Q: A tryptophan on a loop stands out among the glutamates, arginines and leucines of this site, on ribosomal protein S18-alanine N-acetyltransferase from Algihabitans.

The target sequence is: MKGSYRALTALDLPVLECLHHESFPEAPWSARSFGELLALPGTGGLLAHAGLEPLGFLLWHRVTDEAEVLALCVRPAARRRAFARTLLRRAMTAFPKTEIRRVFLEVAEDNAAARALYKGLGFREIGRRRGYYRRPEGTKTDALLLEITLTDE

The starting minibinder, 88 residues long, is: MIDFEDEEFDREVLQLLKKIRKVKKKYRERFRDFVHELQQNPEGVSVREELRQQMRDLLEEHRDLVKKLAELVESGDEEAIREYLNSV

The predicted pose of the binder on its target:
Amino acid sequence: MKGSYRALTALDLPVLECLHHESFPEAPWSARSFGELLALPGTGGLLAHAGLEPLGFLLWHRVTDEAEVLALCVRPAARRRAFARTLLRRAMTAFPKTEIRRVFLEVAEDNAAARALYKGLGFREIGRRRGYYRRPEGTKTDALLLEITLTDE
Amino acid sequence: MIDFEDEEFDREVLQLLKKIRKVKKKYRERFRDFVHELQQNPEGVSVREELRQQMRDLLEEHRDLVKKLAELVESGDEEAIREYLNSV
Repeated sequence: MKGSYRALTALDLPVLECLHHESFPEAPWSARSFGELLALPGTGGLLAHAGLEPLGFLLWHRVTDEAEVLALCVRPAARRRAFARTLLRRAMTAFPKTEIRRVFLEVAEDNAAARALYKGLGFREIGRRRGYYRRPEGTKTDALLLEITLTDE
Repeated sequence: MIDFEDEEFDREVLQLLKKIRKVKKKYRERFRDFVHELQQNPEGVSVREELRQQMRDLLEEHRDLVKKLAELVESGDEEAIREYLNSV
């Protein structure tokens, strides 16, 4: 399946809510929450889609030469088809053109698929927050803080 | 290297760079507070508005500091500034 990619707009808010809920049913962000984030200067994102079907999105917040990935969601049926990798690669290819030099993100320690993806893209662990994520069964898991430094190539 | 008569200029540049770094760090902290508040209390508009205002103030401060640094570089020794920036 071949995807297309475009910038997020405020018209996408209900789609973002739907996609996020599919990925994080225990703690979904609402369209209103995404609206507040997108209204901040420096928040941007990409939508992956096939025709009219949304497949996933990447959301980030930039200040000066740094960007933080806020959310990366791909529909369950579209996972393992490189959409998450392509969203990140497209953003990171465009980032140096807007003078972004470092990208940060947090990922749950127990999210092996996301960690493998980020490691494969060159992210490195630079910190850890103990017990940051709460699971439905009452257990907690650490958040790993990952960073990559971008070059102009 | 930078000569001693430019020591005040170098100290002023270092002061600005430290302030810029602090403002960026403060902004990141307020932004994380904003996201956390958004997740924990989606209906809590007043707290997020206060955080948003703090973030706007920090962006304005950052812009002013960067402008001040740019003015200083245009009137000073750009190569010495560049050499310092590359050494840290």

How is an edit judged?

A: Each variant is built on the running best and compared with it. Structures and outcomes alike come from a model that predicts and rates the interface, so nothing is measured.

Q: In the binder's first helix, F34 rests against target L37 and L40. What does F34T do?

A: It brings a large predicted loss, and the binder can no longer be placed reliably. Threonine is probably too small and polar to cover those leucines.

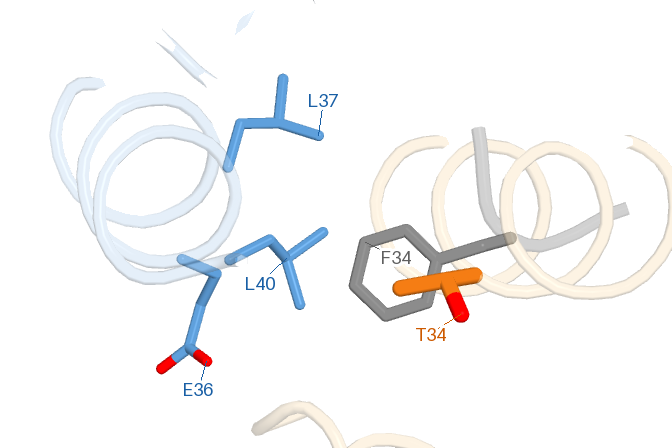
F34T near target E36, L37 and L40, with the old side chain gray, the new one orange and target residues blue. Each close-up shows one of several predicted models, with close polar atoms joined by dashes; the text goes by what most predictions agree on, which may be fewer bonds.

Q: What about Y27Q/E43S? Binder Y27 hydrogen-bonds to target H61 and lies against it and V63, while E43, in a binder loop, forms a salt bridge with target R32.

A: The pair is predicted to be very damaging. Q27 touches only V63, S43 has no lasting partner, and binder R52 loses its salt bridge to target E36. New contacts from binder R32 and V35 apparently cannot compensate, though either edit could be responsible.

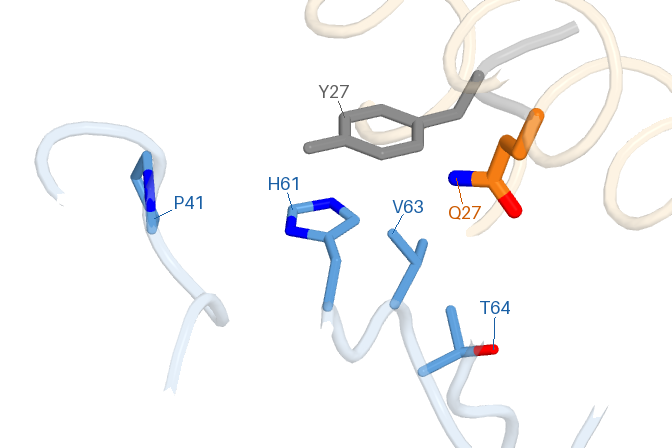
Y27Q beside target P41, H61, V63 and T64.

Q: Binder Q40, late in the first helix, has no consistent target contact. How does Q40Y fare?

A: It is a predicted gain and becomes the running best. Y40 reaches target Y133, and binder R32 adds a backbone hydrogen bond to target Y132. The ring likely extends the interface onto this aromatic loop.

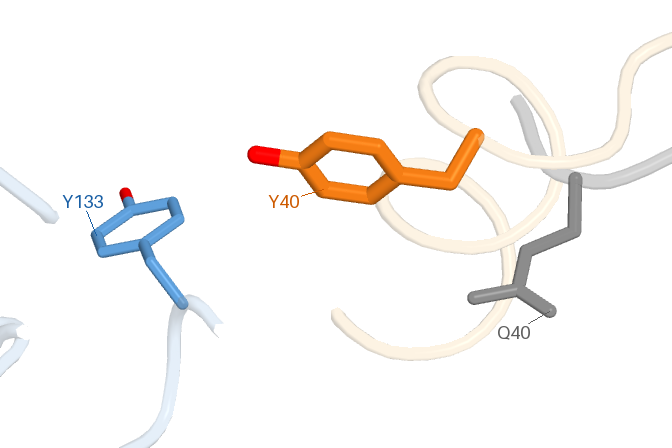
Q40Y with target Y133.

Q: Binder H36 leans on target Y132, and loop residue P42 just grazes target S33. What happens with H36W/P42R?

A: A predicted loss follows, so neither is kept. W36 contacts target Y132 and R134, and R42 hydrogen-bonds to the backbone of target P28. These added contacts do not explain the decline.

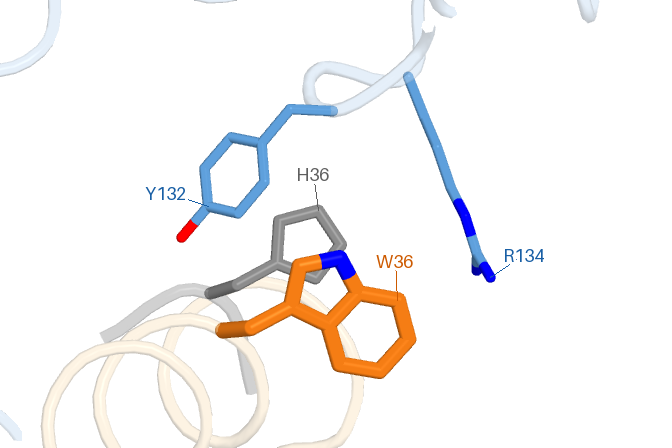
H36W next to target Y132 and R134.

Q: And F31E/R48M? Binder F31 sits among target L40, H61, E68 and L70, and R48, in the second helix, pairs with target E36.

A: The predicted loss is large, with no dependable binding arrangement. A carboxylate among leucines and beside E68 is plausibly costly, but methionine also cannot keep the salt bridge, so the blame may be shared.

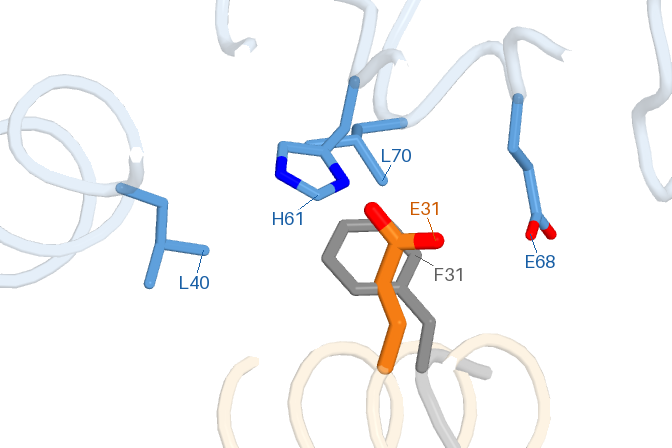
F31E among target L40, H61, E68 and L70.

Q: F31L/L59I changes the same phenylalanine, along with second-helix L59, which touches target V63. What is the result?

A: This is predicted to be advantageous, and both edits join Q40Y in the running best. L31 retains target H61, E68 and L70 but leaves L40, while I59 stays on V63. The reshaped hydrophobic side chains may fit the target's strands better, though neither edit is tested alone.

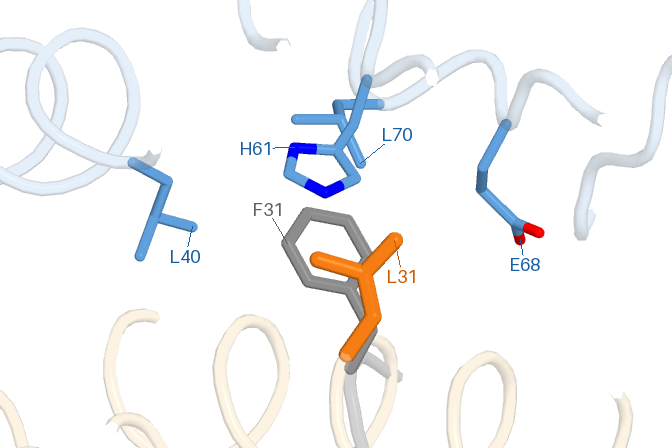
F31L among target L40, H61, E68 and L70.

Q: R82, in the binder's third helix, makes no stable contact with the target. Does R82N matter?

A: It is predicted to be neutral and is not kept. N82 finds no partner either, which probably explains the indifference.

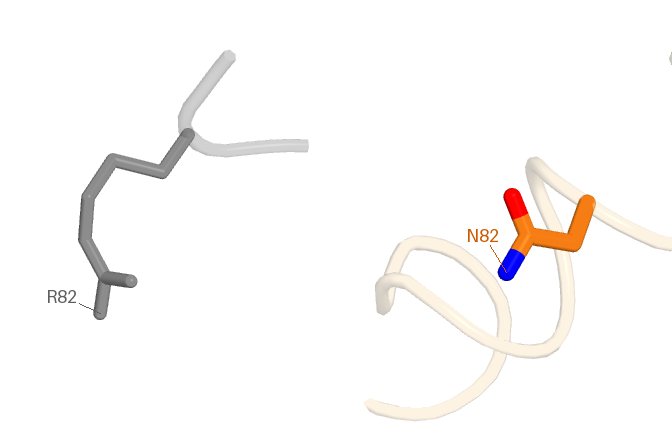
R82N, with the old binder overlaid on the new pose and no target residue near enough to draw.

Q: H62, in the binder's second helix, lies against target T64. What of H62Y?

A: The edit is predicted to be tolerated, leaving the running best unchanged. Y62 also meets T64, so one ring seems to serve as well as the other.

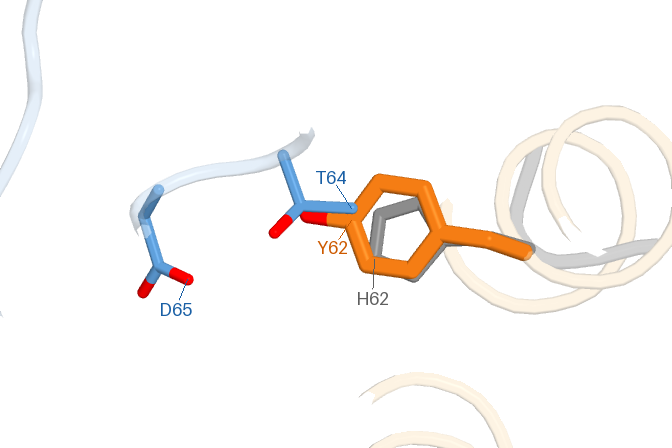
H62Y beside target T64 and D65.

Q: M55F/H62N replaces that histidine and binder M55, which touches target L40. How does it do?

A: It is predicted to be severely damaging, and the binder's placement becomes uncertain. A rigid phenylalanine may crowd the space that flexible methionine fits, or asparagine may cover T64 poorly.

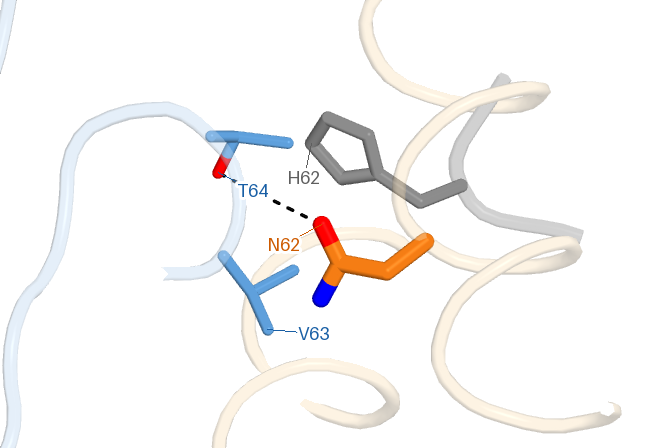
H62N near target V63 and T64.

Q: Binder R32 forms a salt bridge with target E68, contacts E106 and L145, and bonds through its backbone to Y132. Binder loop residue E74 has no regular partner. What does R32M/E74G give?

A: It gives a predicted gain, and both edits enter the running best. M32 gives up E68, keeps the other contacts and settles against target R129 and Y132. Binder V88 also gains a backbone hydrogen bond to target R102. An uncharged chain may suit the space beside positive R129 better, although a contribution from G74 cannot be excluded.

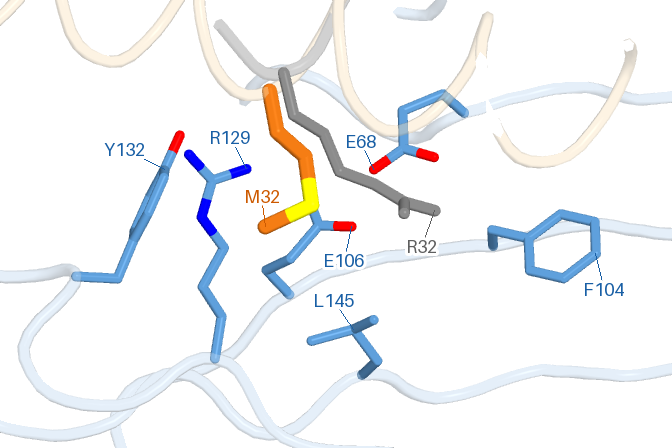
R32M amid target E68, F104, E106, R129, Y132 and L145.

Q: Binder F34 covers target L37 and L40, and binder H36 now rests on target Y132 and bonds to its backbone. What about F34Y/H36Y?

A: Little change is predicted, and the running best stands. Y34 keeps L37 and hydrogen-bonds to target E36, while Y36 bonds to target R134. Binder positions 34 and 55 both lose L40, perhaps offsetting the new bonds.

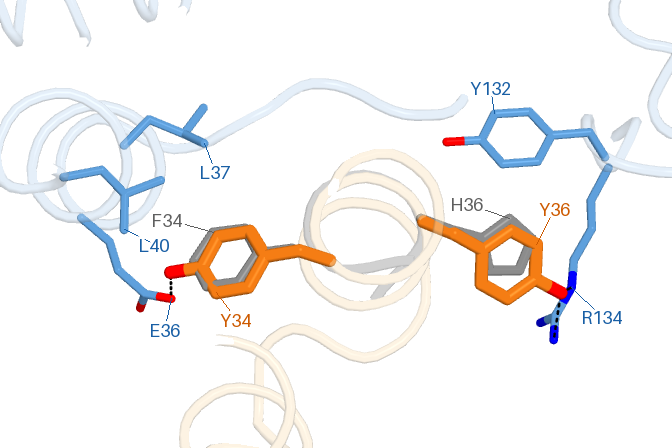
F34Y/H36Y with target E36, L37, L40, Y132 and R134.

Q: And H36Y/H62Y, replacing the histidines on target Y132 and T64?

A: This is predicted to be tolerated, but is not carried forward. The tyrosines keep those partners and Y36 bonds to target R134, while binder Q39 loses its bond to the backbone of target A27. It looks like an even trade.

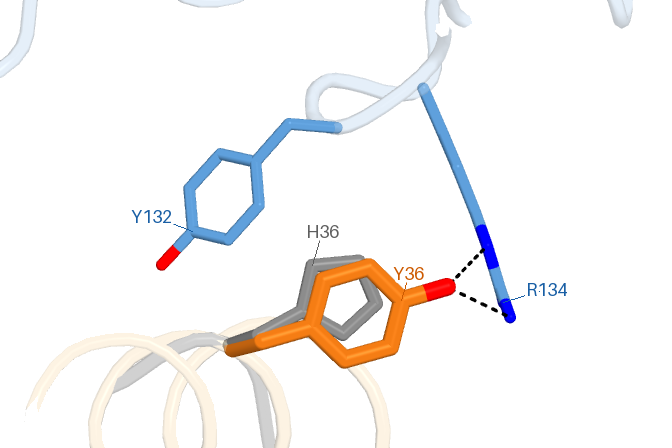
H36Y next to target Y132 and R134.

Q: In the second helix, binder R52 lies along target L40. What does R52K change?

A: The prediction is essentially level, so R52 stays. K52 still meets L40, presumably because lysine offers a similar hydrocarbon stem, although binder M55 slips off that leucine.

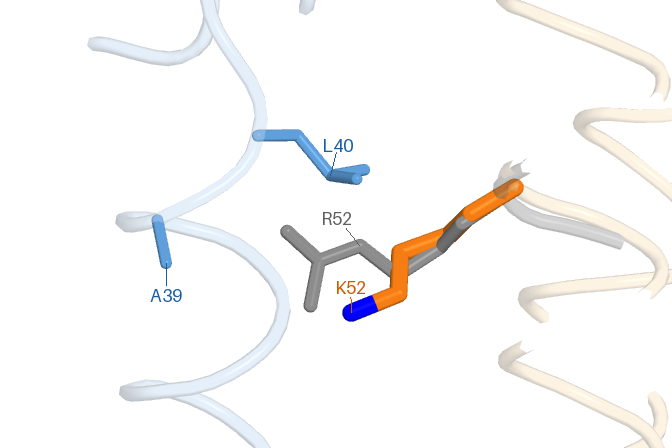
R52K near target A39 and L40.

Q: Binder Q39 sits against target W29, hydrogen-bonding to it and to the backbone of target A27. How does Q39E fare?

A: It is predicted to be neutral and is set aside. E39 remains against the tryptophan without either bond, suggesting that those bonds add little.

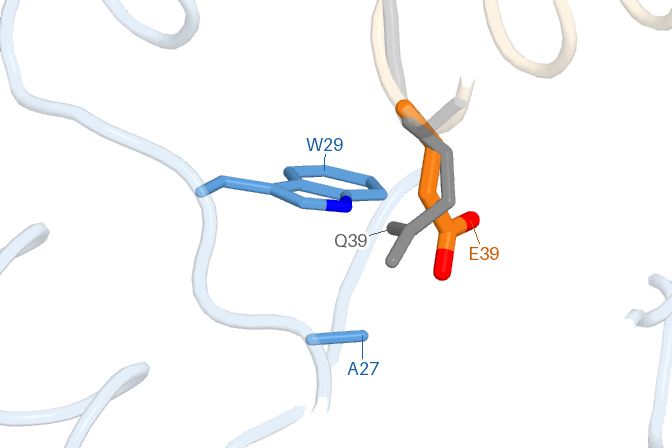
Q39E beside target A27 and W29.

Q: F34Y/N86S alters the ring on target L37 and L40, plus third-helix N86, whose backbone bonds to target R102. What happens?

A: There is no clear predicted gain or loss, and neither edit is kept. Y34 covers both leucines and bonds to target E36, though binder M55 loses L40. S86 keeps the backbone bond and touches target R101. Preserving the ring and that bond seems sufficient.

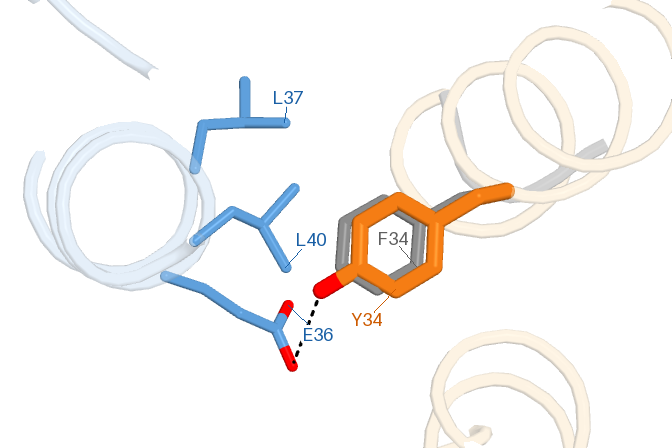
F34Y with target E36, L37 and L40.

Q: In the first helix, binder V35 touches target W29, and binder L38 lies across target S33, E36 and L37. What about V35Y/L38Q?

A: The result is a large predicted loss. Yet Y35 hydrogen-bonds to target E68 and E106, and Q38 to target E36 and the S33 backbone. Burying polar groups may cost more than these bonds repay, or tyrosine may be too bulky here.

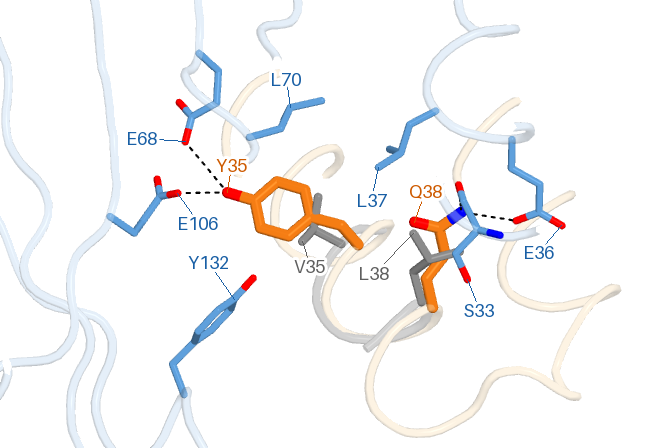
V35Y/L38Q amid target S33, E36, L37, E68, L70, E106 and Y132.

Q: Binder K24 forms salt bridges with target D65 and E66, close to positive R102, and binder H62 contacts target T64. What does K24H/H62R do?

A: It is predicted to be damaging. H24 hydrogen-bonds to E66 without the salt bridges, R62 stays on T64, and binder M55 and V88 lose their contacts. Weaker charge pairing is a plausible cause, but R62 may contribute.

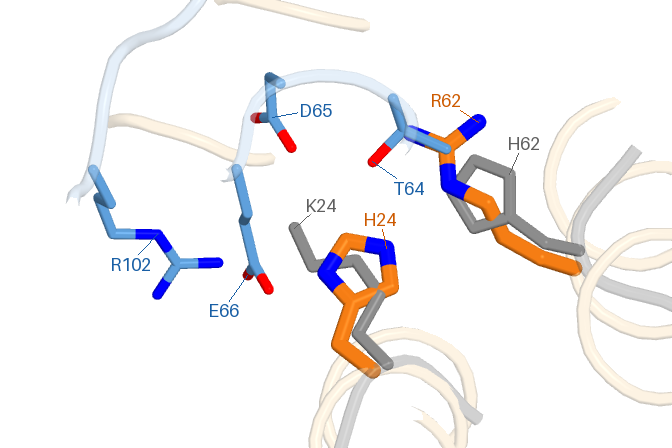
K24H/H62R near target T64, D65, E66 and R102.

Q: K24R/R28L changes that lysine and binder R28, which pairs with target E66 and rests on F104. How does it compare?

A: It is predicted to be highly damaging. R24 preserves the salt bridges of K24, while L28 touches target E68 and F104 but cannot pair with E66. Binder I59 and V88 also lose contacts. The missing charge at position 28 is the likelier culprit, though the edits are not separated.

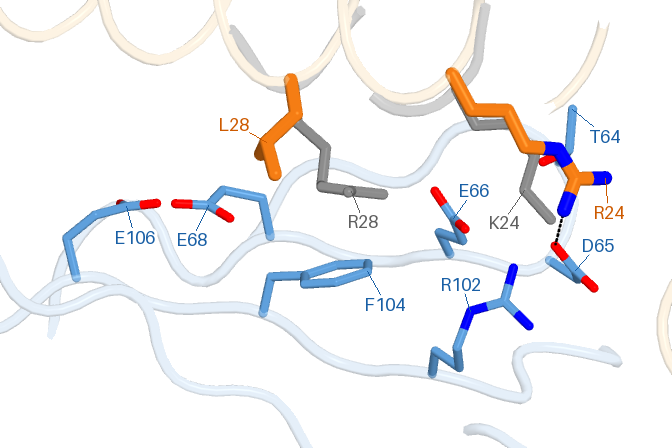
K24R/R28L with target T64, D65, E66, E68, R102, F104 and E106.

Q: Which design is best overall?

A: The one carrying F31L/R32M/Q40Y/L59I/E74G, a large predicted gain over the start, with a confidently modelled interface.

Its sequence is: MIDFEDEEFDREVLQLLKKIRKVKKKYRERLMDFVHELQYNPEGVSVREELRQQMRDLIEEHRDLVKKLAELVGSGDEEAIREYLNSV

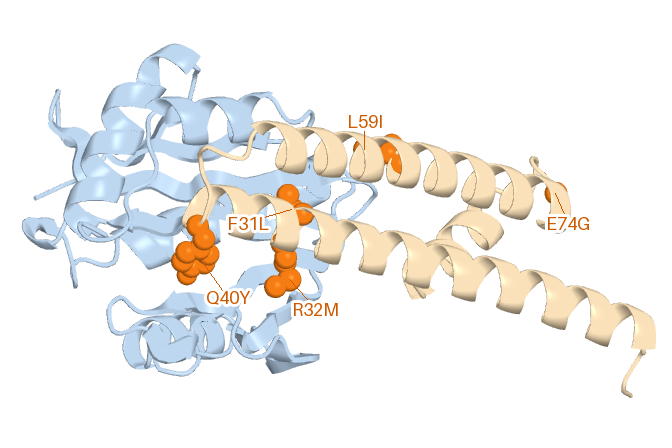
The whole final complex, with the target pale blue, the binder pale orange and side chains that differ from the start as orange spheres.

Q: What does this target want from a binder?

A: The predictions favor a first helix that matches each patch it crosses. Positive side chains at binder 24 and 28 face the acidic patch of target D65 and E66, and tyrosine at 27 meets target H61. Leucine at binder 31 and methionine at 32, each adopted alongside another edit, cover the strands. An aromatic ring at binder 34 and leucine at 38 lie on the target's helix, valine at 35 meets target W29, and tyrosine at 40 reaches target Y133. From the second helix, binder R48 pairs with target E36, while M55 and I59 add hydrophobic support.

Conservative edits are predicted to be tolerated at binder 39 and 52, as is tyrosine at 34, 36 and 62. The predictions disfavor a small polar residue at 34. Less certainly, since those edits come in pairs, they disfavor an acid at 31, losing the ring at 27 or the charge at 24 or 28, extra bulk at 35 or 55, and a polar residue at 38, even where new hydrogen bonds form.